The starting design is an 85-residue minibinder that lays a strand and two helices against a cyclic diguanosine monophosphate-binding protein from Aliivibrio.

Target sequence: MIERRKFSRVVYQANVALLKGNEQWNGSLMDLSLHGLLVGIDDECTLESNEQLTVDFTLNESDIHITTECSIVKRKNNTLRLCIHHIGIDSISHLKRLIELNVGNSDLLLRQLSELTEPT

Starting binder: SNYKEVQVRIAEFQVKEFKKEAEKIEKKLSKKFDVELEVVKDKNGKYYVSFIYDSDDPILQKIAEKLVKYFLNLAIAYALLALLQ

Here is the predicted structure of the unmutated complex.
């Protein structure tokens, strides 16, 4: 009988920066849907419902930042539900290029993975 | 062996395309490794790309890191573009 509960499980979440004026907080992206974003925050974060802020996503393997202008629909304890109002032209271009270079083109990823399996 | 499961959250509209990507990659990796890479749905109806691997293998640790970065970047990019449309 296979023990299905033997696997430890880790859900990876993107880190985001929450920017308002001169203040900055770290958050974790808990959920993305057609209705907006759900972001986890620590107790030190003072953002509240109805505030507006910039949310900065840092994509892995590059210094590319995707910045969005958001409003806080609701804060519940350590969770913010955000609505995105604007993504800048440079960020849109970066998102489109990321998709073009990666979707349906996993051959590059597979080549990089093969290089890890060939040495030694 | 010490199997681990790592998951990347994805949106429902991404499921079809990410299933194709996961199947292609898993087929290649399964030639050398005992792994699973697939799109799964949890009890709350949320979708993930899930990778199960032997975490004692340092090559598989590196593979897992690259897979997480790959799928996480794509999931974010697709979701943000969809929210603008």
């Amino acid at each position: 009988m296979i023990e299905r509960r033997k696997f430890s499980r880790v859900v990876y979440q993107a880190n985001v920066a929450l920017l308002k004026g001169n203040e900055q907080w770290n958050g974790s992206l808990m959920d993305l849907s057609l209705h907006g974003l759900l972001v986890g925050i620590d107790d030190e974060c003072t953002l509240e419902s109805n505030e507006q802020l910039t949310v900065d996503f840092t994509l892995n393997e590059s210094d590319i930042h995707i910045t969005t202008e958001c409003s806080i629909v609701k804060r519940k304890n350590n969770t913010l539900r955000l609505c995105i109002h604007h993504i800048g032209i440079d960020s849109i271009s970066h998102l489109k290029r990321l998709i073009e270079l990666n979707v349906g083109n996993s051959d590059l990823l597979l080549r990089q993975l093969s290089e890890l399996t060939e040495p030694t | 062996s010490n199997y681990k499961e790592v998951q990347v959250r994805i949106a429902e509209f991404q499921v079809k395309e990410f299933k194709k990507e996961a199947e292609k990659i898993e087929k290649k990796l399964s030639k050398k490794f005992d792994v699973e890479l697939e799109v799964v749905k949890d009890k709350n109806g949320k979708y993930y790309v899930s990778f199960i691997y032997d975490s004692d293998d340092p090559i598989l640790q590196k593979i897992a890191e690259k897979l997480v970065k790959y799928f996480l970047n794509l999931a974010i990019a697709y979701a943000l573009l969809a929210l603008l449309q």

Every structure and binding outcome here is computed rather than measured.

The binder's first strand pairs with the target backbone, Glu5 and Gln7 hydrogen-bonding to target Ser8, Val10 and Tyr12. Nearby, binder Arg9 and Lys46 form salt bridges with target Asp31. The first helix leans on target Leu110, while the second sets Ala77, Leu80 and Leu81 against a hydrophobic patch around target Leu95 and Ile99.

Each mutant is built on and compared with the best design so far, the incumbent. Residues belong to the binder unless marked as the target's.

Problem: What happens to predicted affinity with Phe18Tyr, Asn73Ala and Leu81Ser?

Solution: It falls sharply, and no reliable pose emerges. Asn73 had bonded to the backbone of target Asn60, Leu81 had covered target Leu95 and Ile99, and Phe18 had no steady contact. Serine plausibly suits that greasy patch poorly, though no swap is isolated.

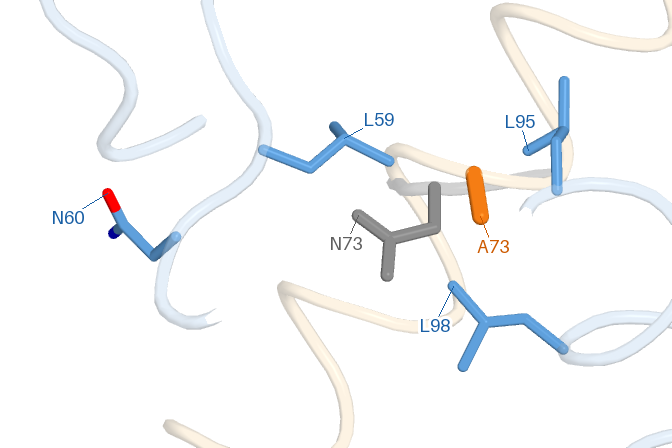
Asn73Ala near target Leu59 and Asn60, with the old side chain gray, the new orange and target residues blue. Dashes in these pictures mark polar contacts in a single prediction; the description keeps to bonds found in a majority of the models.

Problem: Are Ile25Gln, Leu72Ile and Ala79Ile likely to harm binding?

Solution: Yes, they are predicted to be harmful. Gln25 trades packing against target Leu110 for a hydrogen bond to target Ser106, and both new isoleucines reach target Tyr12. The pose shifts and Glu5 loses its backbone bond to target Val10, perhaps to accommodate the branched side chains.

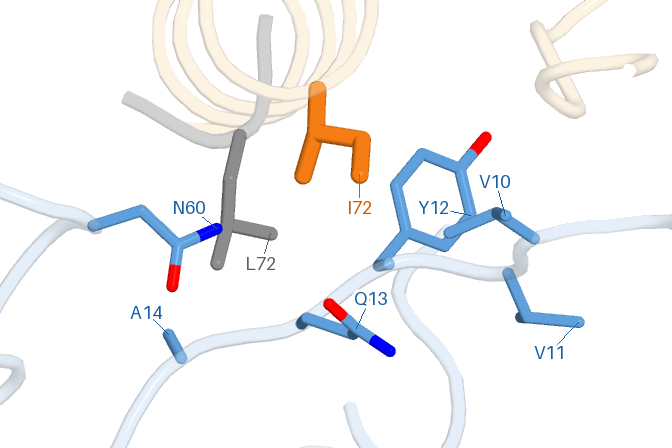
Leu72Ile beside target Val10, Tyr12 and Gln13.

Problem: Is the Glu21Lys mutant predicted to be the better binder?

Solution: Yes, and it becomes the incumbent. Glu21 had hydrogen-bonded to target Gly104 and Ser106, whereas lysine only grazes target Val103, so contacts don't explain the gain. A positive charge may sit better near target Asp107.

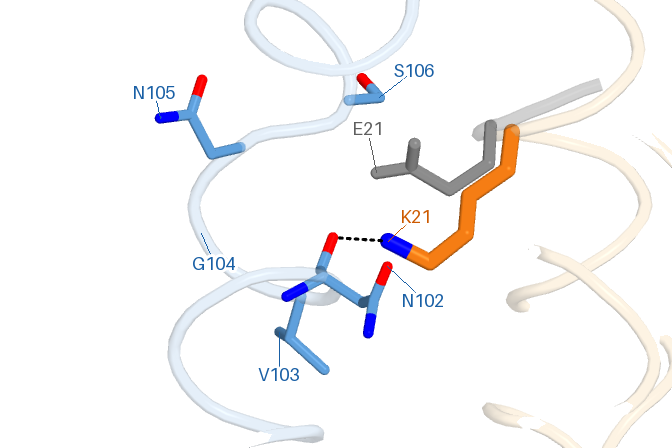
Glu21Lys beside target Val103, Gly104 and Ser106.

Problem: Would I regret ordering Gln7Leu with Tyr78Leu?

Solution: Not really; predicted binding is about unchanged, and the incumbent stays. Leu7 gives up a hydrogen bond to target Arg9 but preserves the strand pairing, which uses backbone atoms. Leu78 still meets target Ile99.

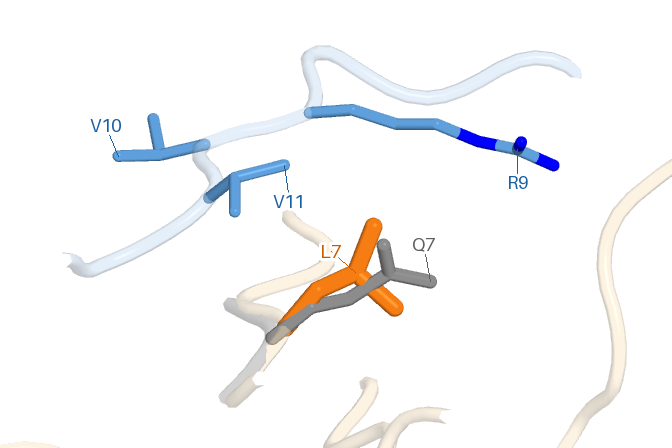
Gln7Leu against target Arg9, Val10 and Val11.

Problem: Do Gln7Glu and Ala11Glu enhance binding?

Solution: No, they reduce predicted binding. Glu7 gains salt bridges to target Arg5 and Arg9, but position 11, formerly against target Leu32, now puts a negative charge near target Asp31. That repulsion may outweigh the bridges.

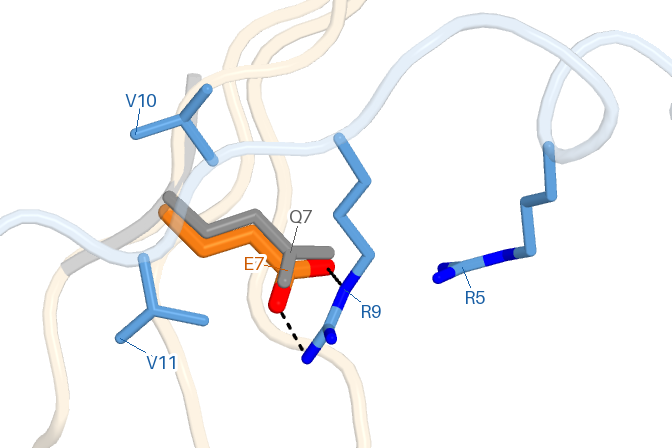
Gln7Glu near target Arg5 and Arg9.

Problem: How does modelled affinity respond to Gln7Trp and Leu83Gln?

Solution: It drops steeply, leaving no trustworthy pose. Gln7 had bonded to target Arg9, and Leu83 had nestled among target Leu34, Gly36, Leu37 and Ile84. The loss can't be assigned to either swap alone.

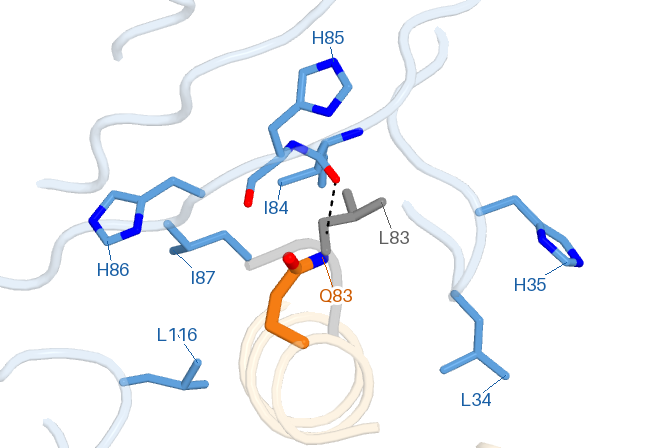
Leu83Gln near target Leu34, His35 and Ile84.

Problem: Are Val6Phe, Arg9Glu and Lys69Thr likely to hurt binding?

Solution: Yes, the prediction is worse. Phe6 and Thr69 keep their predecessors' neighbours, but Glu9 replaces the salt bridge to target Asp31 with a like charge. Repulsion is a plausible cause, despite a new hydrogen bond to target Gln13.

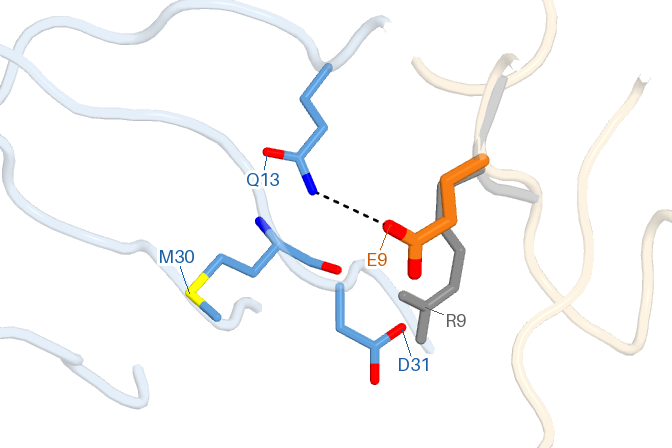
Arg9Glu beside target Gln13 and Asp31.

Problem: Is the mutant with Tyr3Phe, Arg9Asn and Leu83Tyr predicted to bind better?

Solution: No, it is predicted comparable and isn't kept. Phe3 still touches target Phe7, and Tyr83 still meets target Leu34 and Ile84. Neutral Asn9 exchanges the salt bridge for a bond to the backbone of target Leu32, suggesting the bridge is replaceable.

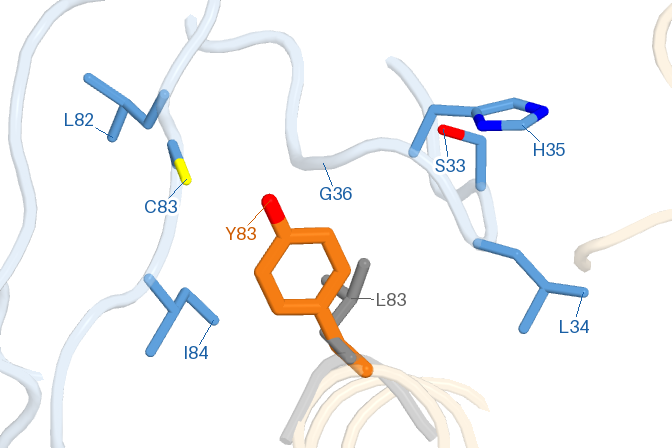
Leu83Tyr among target Leu34, His35 and Ile84.

Problem: Would Arg9Lys, Asp34Arg and Leu72Asn be an order to regret?

Solution: Not really; computed binding is similar, so the incumbent stands. Lys9 preserves the bridge to target Asp31, and Arg34 stays against target Ile2. Position 72 moves from target Gln13 and Ala14 to target Tyr12.

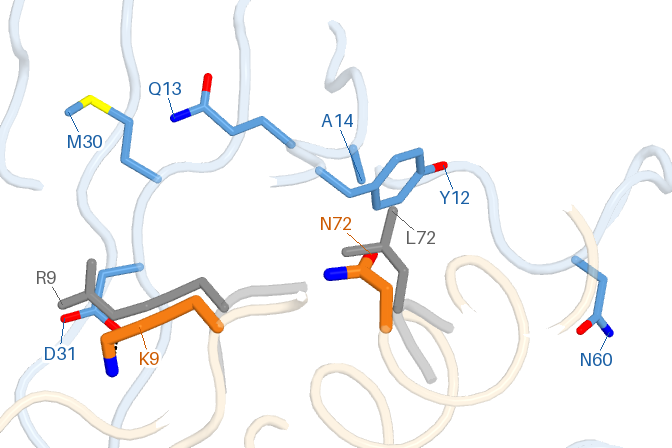
Arg9Lys and Leu72Asn with target Tyr12 and Asp31.

Problem: Do Arg9Asp and Tyr70Ser strengthen binding?

Solution: No, they are predicted to weaken it. Asp9 forfeits the bridge to target Asp31, and little Ser70 only brushes target Asn102 and Leu109, where tyrosine had rested. Either loss could contribute.

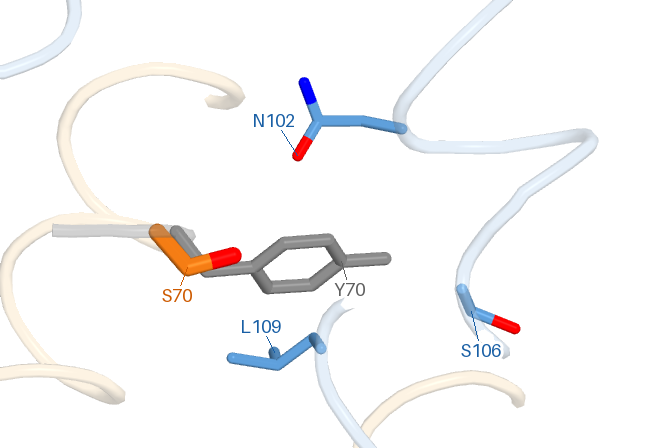
Tyr70Ser beside target Asn102 and Leu109.

Problem: What do Gln14Met, Ala75Ser and Leu83Gln do to predicted affinity?

Solution: It rises, and all three swaps join the incumbent. Gln83 retains most of leucine's packing and adds a hydrogen bond to the backbone of target Ser33, while Met14 and Ser75 skim target Leu32. The bond may help, but Leu83Gln also appeared in a far worse mutant, so its companions seem to matter.

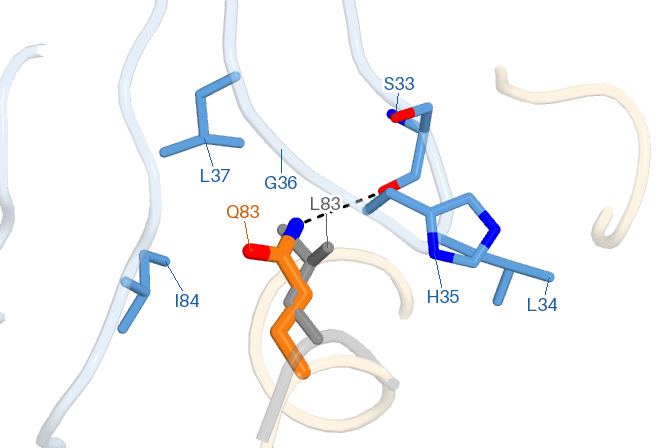
Leu83Gln among target Ser33, Leu34 and Ile84.

Problem: Are Gln7Trp, Lys46Asn and Asn73Glu likely to damage binding?

Solution: Yes, modelled binding suffers. Trp7 keeps the strand pairing but loses the hydrogen bond to target Arg9, and Asn46 drops the bridge to target Asp31. Glu73 holds a charge against hydrophobic target Leu59, another possible cost.

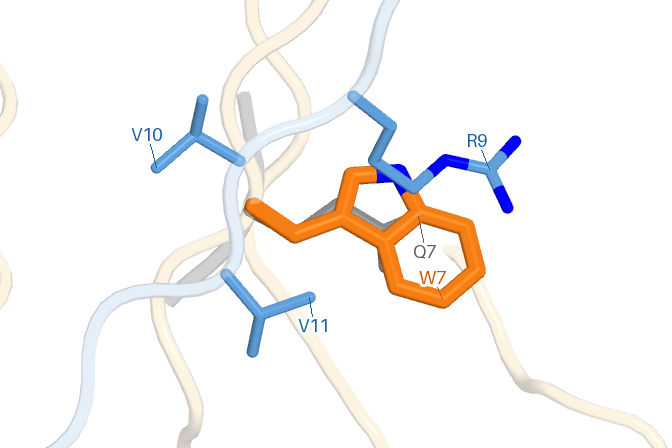
Gln7Trp against target Arg9 and Val11.

Problem: Do Glu5Gln, Lys21Ile and Ala82Gly make a better predicted binder?

Solution: No, a comparable one, and the incumbent remains. Gln5 keeps the backbone bonds to target Ser8 and Val10, while Ile21 and Gly82 hardly touch the target. Perhaps removing glutamate from position 21 mattered more than adding lysine.

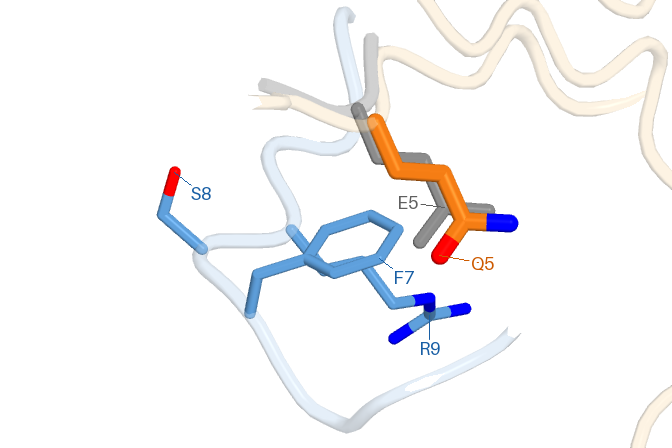
Glu5Gln alongside target Phe7, Ser8 and Arg9.

Problem: Would I regret ordering Gln7Met, Leu72Ile and Ala82Arg?

Solution: Probably; predicted binding gets far worse, with no dependable pose. Gln7 had bonded to target Arg9, Leu72 had rested on target Gln13 and Ala14, and Ala82 had grazed target Leu34. Bulky arginine or beta-branched isoleucine might fit badly, but the cause is unresolved.

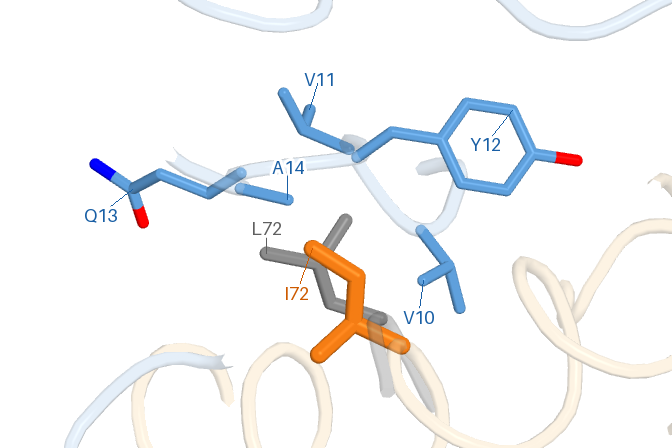
Leu72Ile near target Tyr12, Gln13 and Ala14.

Problem: Do Val6Ile, Gln7Arg and Asn73Ala enhance binding?

Solution: No, predicted binding is essentially unaltered, and the swaps are dropped. Ile6 stays on target Tyr12, and Ala73 loosens contact with target Leu59. Arg7 sits near like-charged target Arg9, but the strand gains a backbone bond, which may compensate.

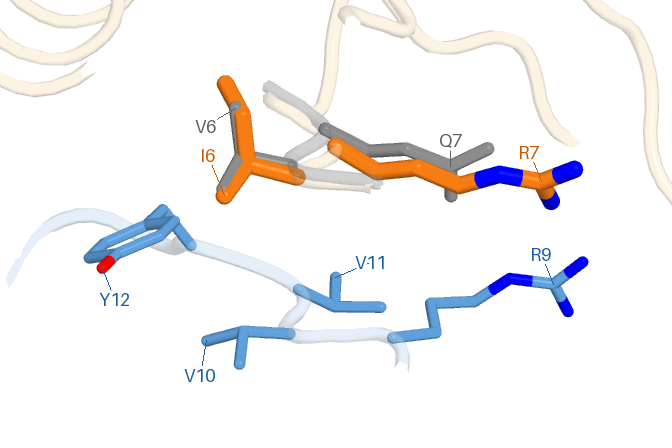
Gln7Arg and Val6Ile along target Arg9 through Tyr12.

Problem: What happens to computed affinity when Met14Arg is introduced?

Solution: It falls. Methionine's light touch on target Leu32 disappears, as does Leu80's contact with target Thr68. Arginine finds no steady partner, and its charge may be unwelcome beside a hydrophobic surface.

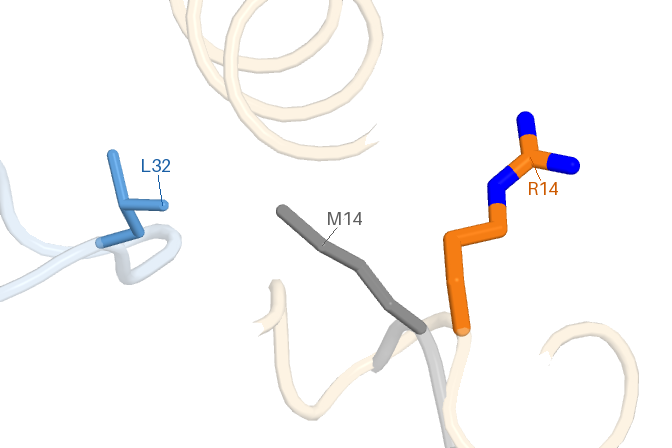
Met14Arg near target Leu32.

Problem: Are Lys46His, Lys69Arg and Leu74Phe likely to be harmful?

Solution: No, they are predicted neutral, leaving the incumbent in place. His46 loses the bridge to target Asp31, while Arg69 adds contact with target Glu61 and Phe74 with target Asn102. These effects may cancel.

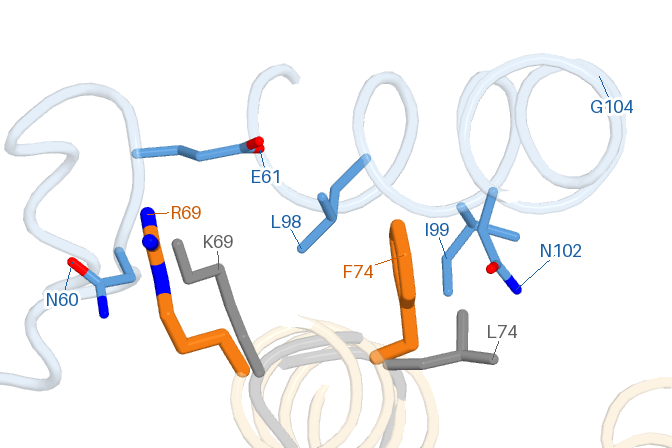
Leu74Phe and Lys69Arg with target Glu61, Ile99 and Asn102.

Problem: Is the Ile10Glu mutant predicted to be the better binder?

Solution: No, it is predicted far worse. Neither side chain steadily touches the target, so direct contacts don't explain it. Leu80 and Leu81 lose contact with target Thr68 and Lys96, respectively, hinting that this loop swap disturbs how the second helix sits.

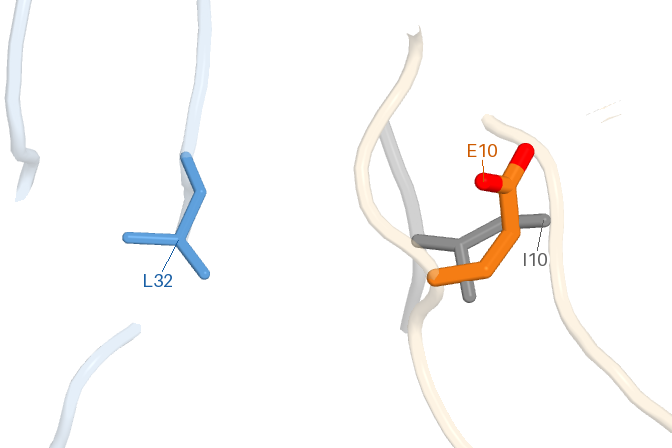
Ile10Glu near target Leu32.

Problem: Would I regret ordering Val68Lys with Tyr70Thr?

Solution: No, predicted binding improves, and both swaps are kept. Lys68 still lies against target Tyr12 and Thr70 against target Leu109, while Lys69 gains contact with target Tyr12. Lysine's long, positively tipped chain can suit an aromatic ring, though neither swap is tested alone.

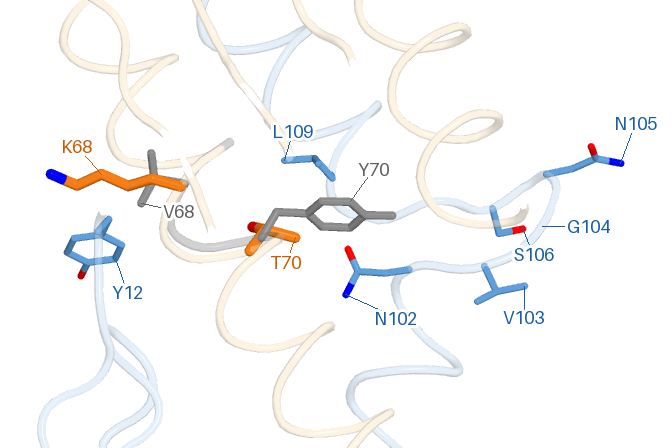
Tyr70Thr and Val68Lys with target Tyr12 and Leu109.

That mutant is the overall best, with a confidently modelled interface and far better predicted binding than the start. It carries Gln14Met, Glu21Lys, Val68Lys, Tyr70Thr, Ala75Ser and Leu83Gln.

Final binder: SNYKEVQVRIAEFMVKEFKKKAEKIEKKLSKKFDVELEVVKDKNGKYYVSFIYDSDDPILQKIAEKLKKTFLNLSIAYALLAQLQ

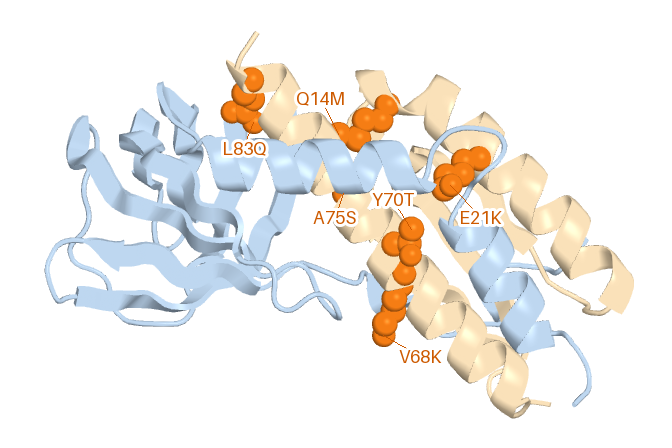
The final complex, with the target pale blue, the binder pale orange and changed side chains as orange spheres.

The predictions favor a binder that pairs positions 5 and 7 with the backbone of target Ser8, Val10 and Tyr12, where several side chains are tolerated. They also favor a hydrophobic helix face, with Leu74, Ile76, Ala77, Leu80, Leu81 and Leu84 covering the surface around target Phe57, Ile92, Leu95 and Ile99.

Around that core, the models prefer lysine to glutamate at 21, where it bridges to target Asp107 in the final complex, and accept a positive or neutral polar residue at 9, facing target Asp31. Glutamine at 83, reaching the backbone of target Ser33, and lysine at 68 with threonine at 70 belong to favored combinations, without individual credit.

The predictions argue against acidic residues at 9 through 11, especially replacing Ile10 with glutamate, and against arginine at 14. Tryptophan at 7, isoleucine at 72, serine at 81 and arginine at 82 also deserve caution: they appear only in mutants predicted to bind worse, though always alongside other swaps.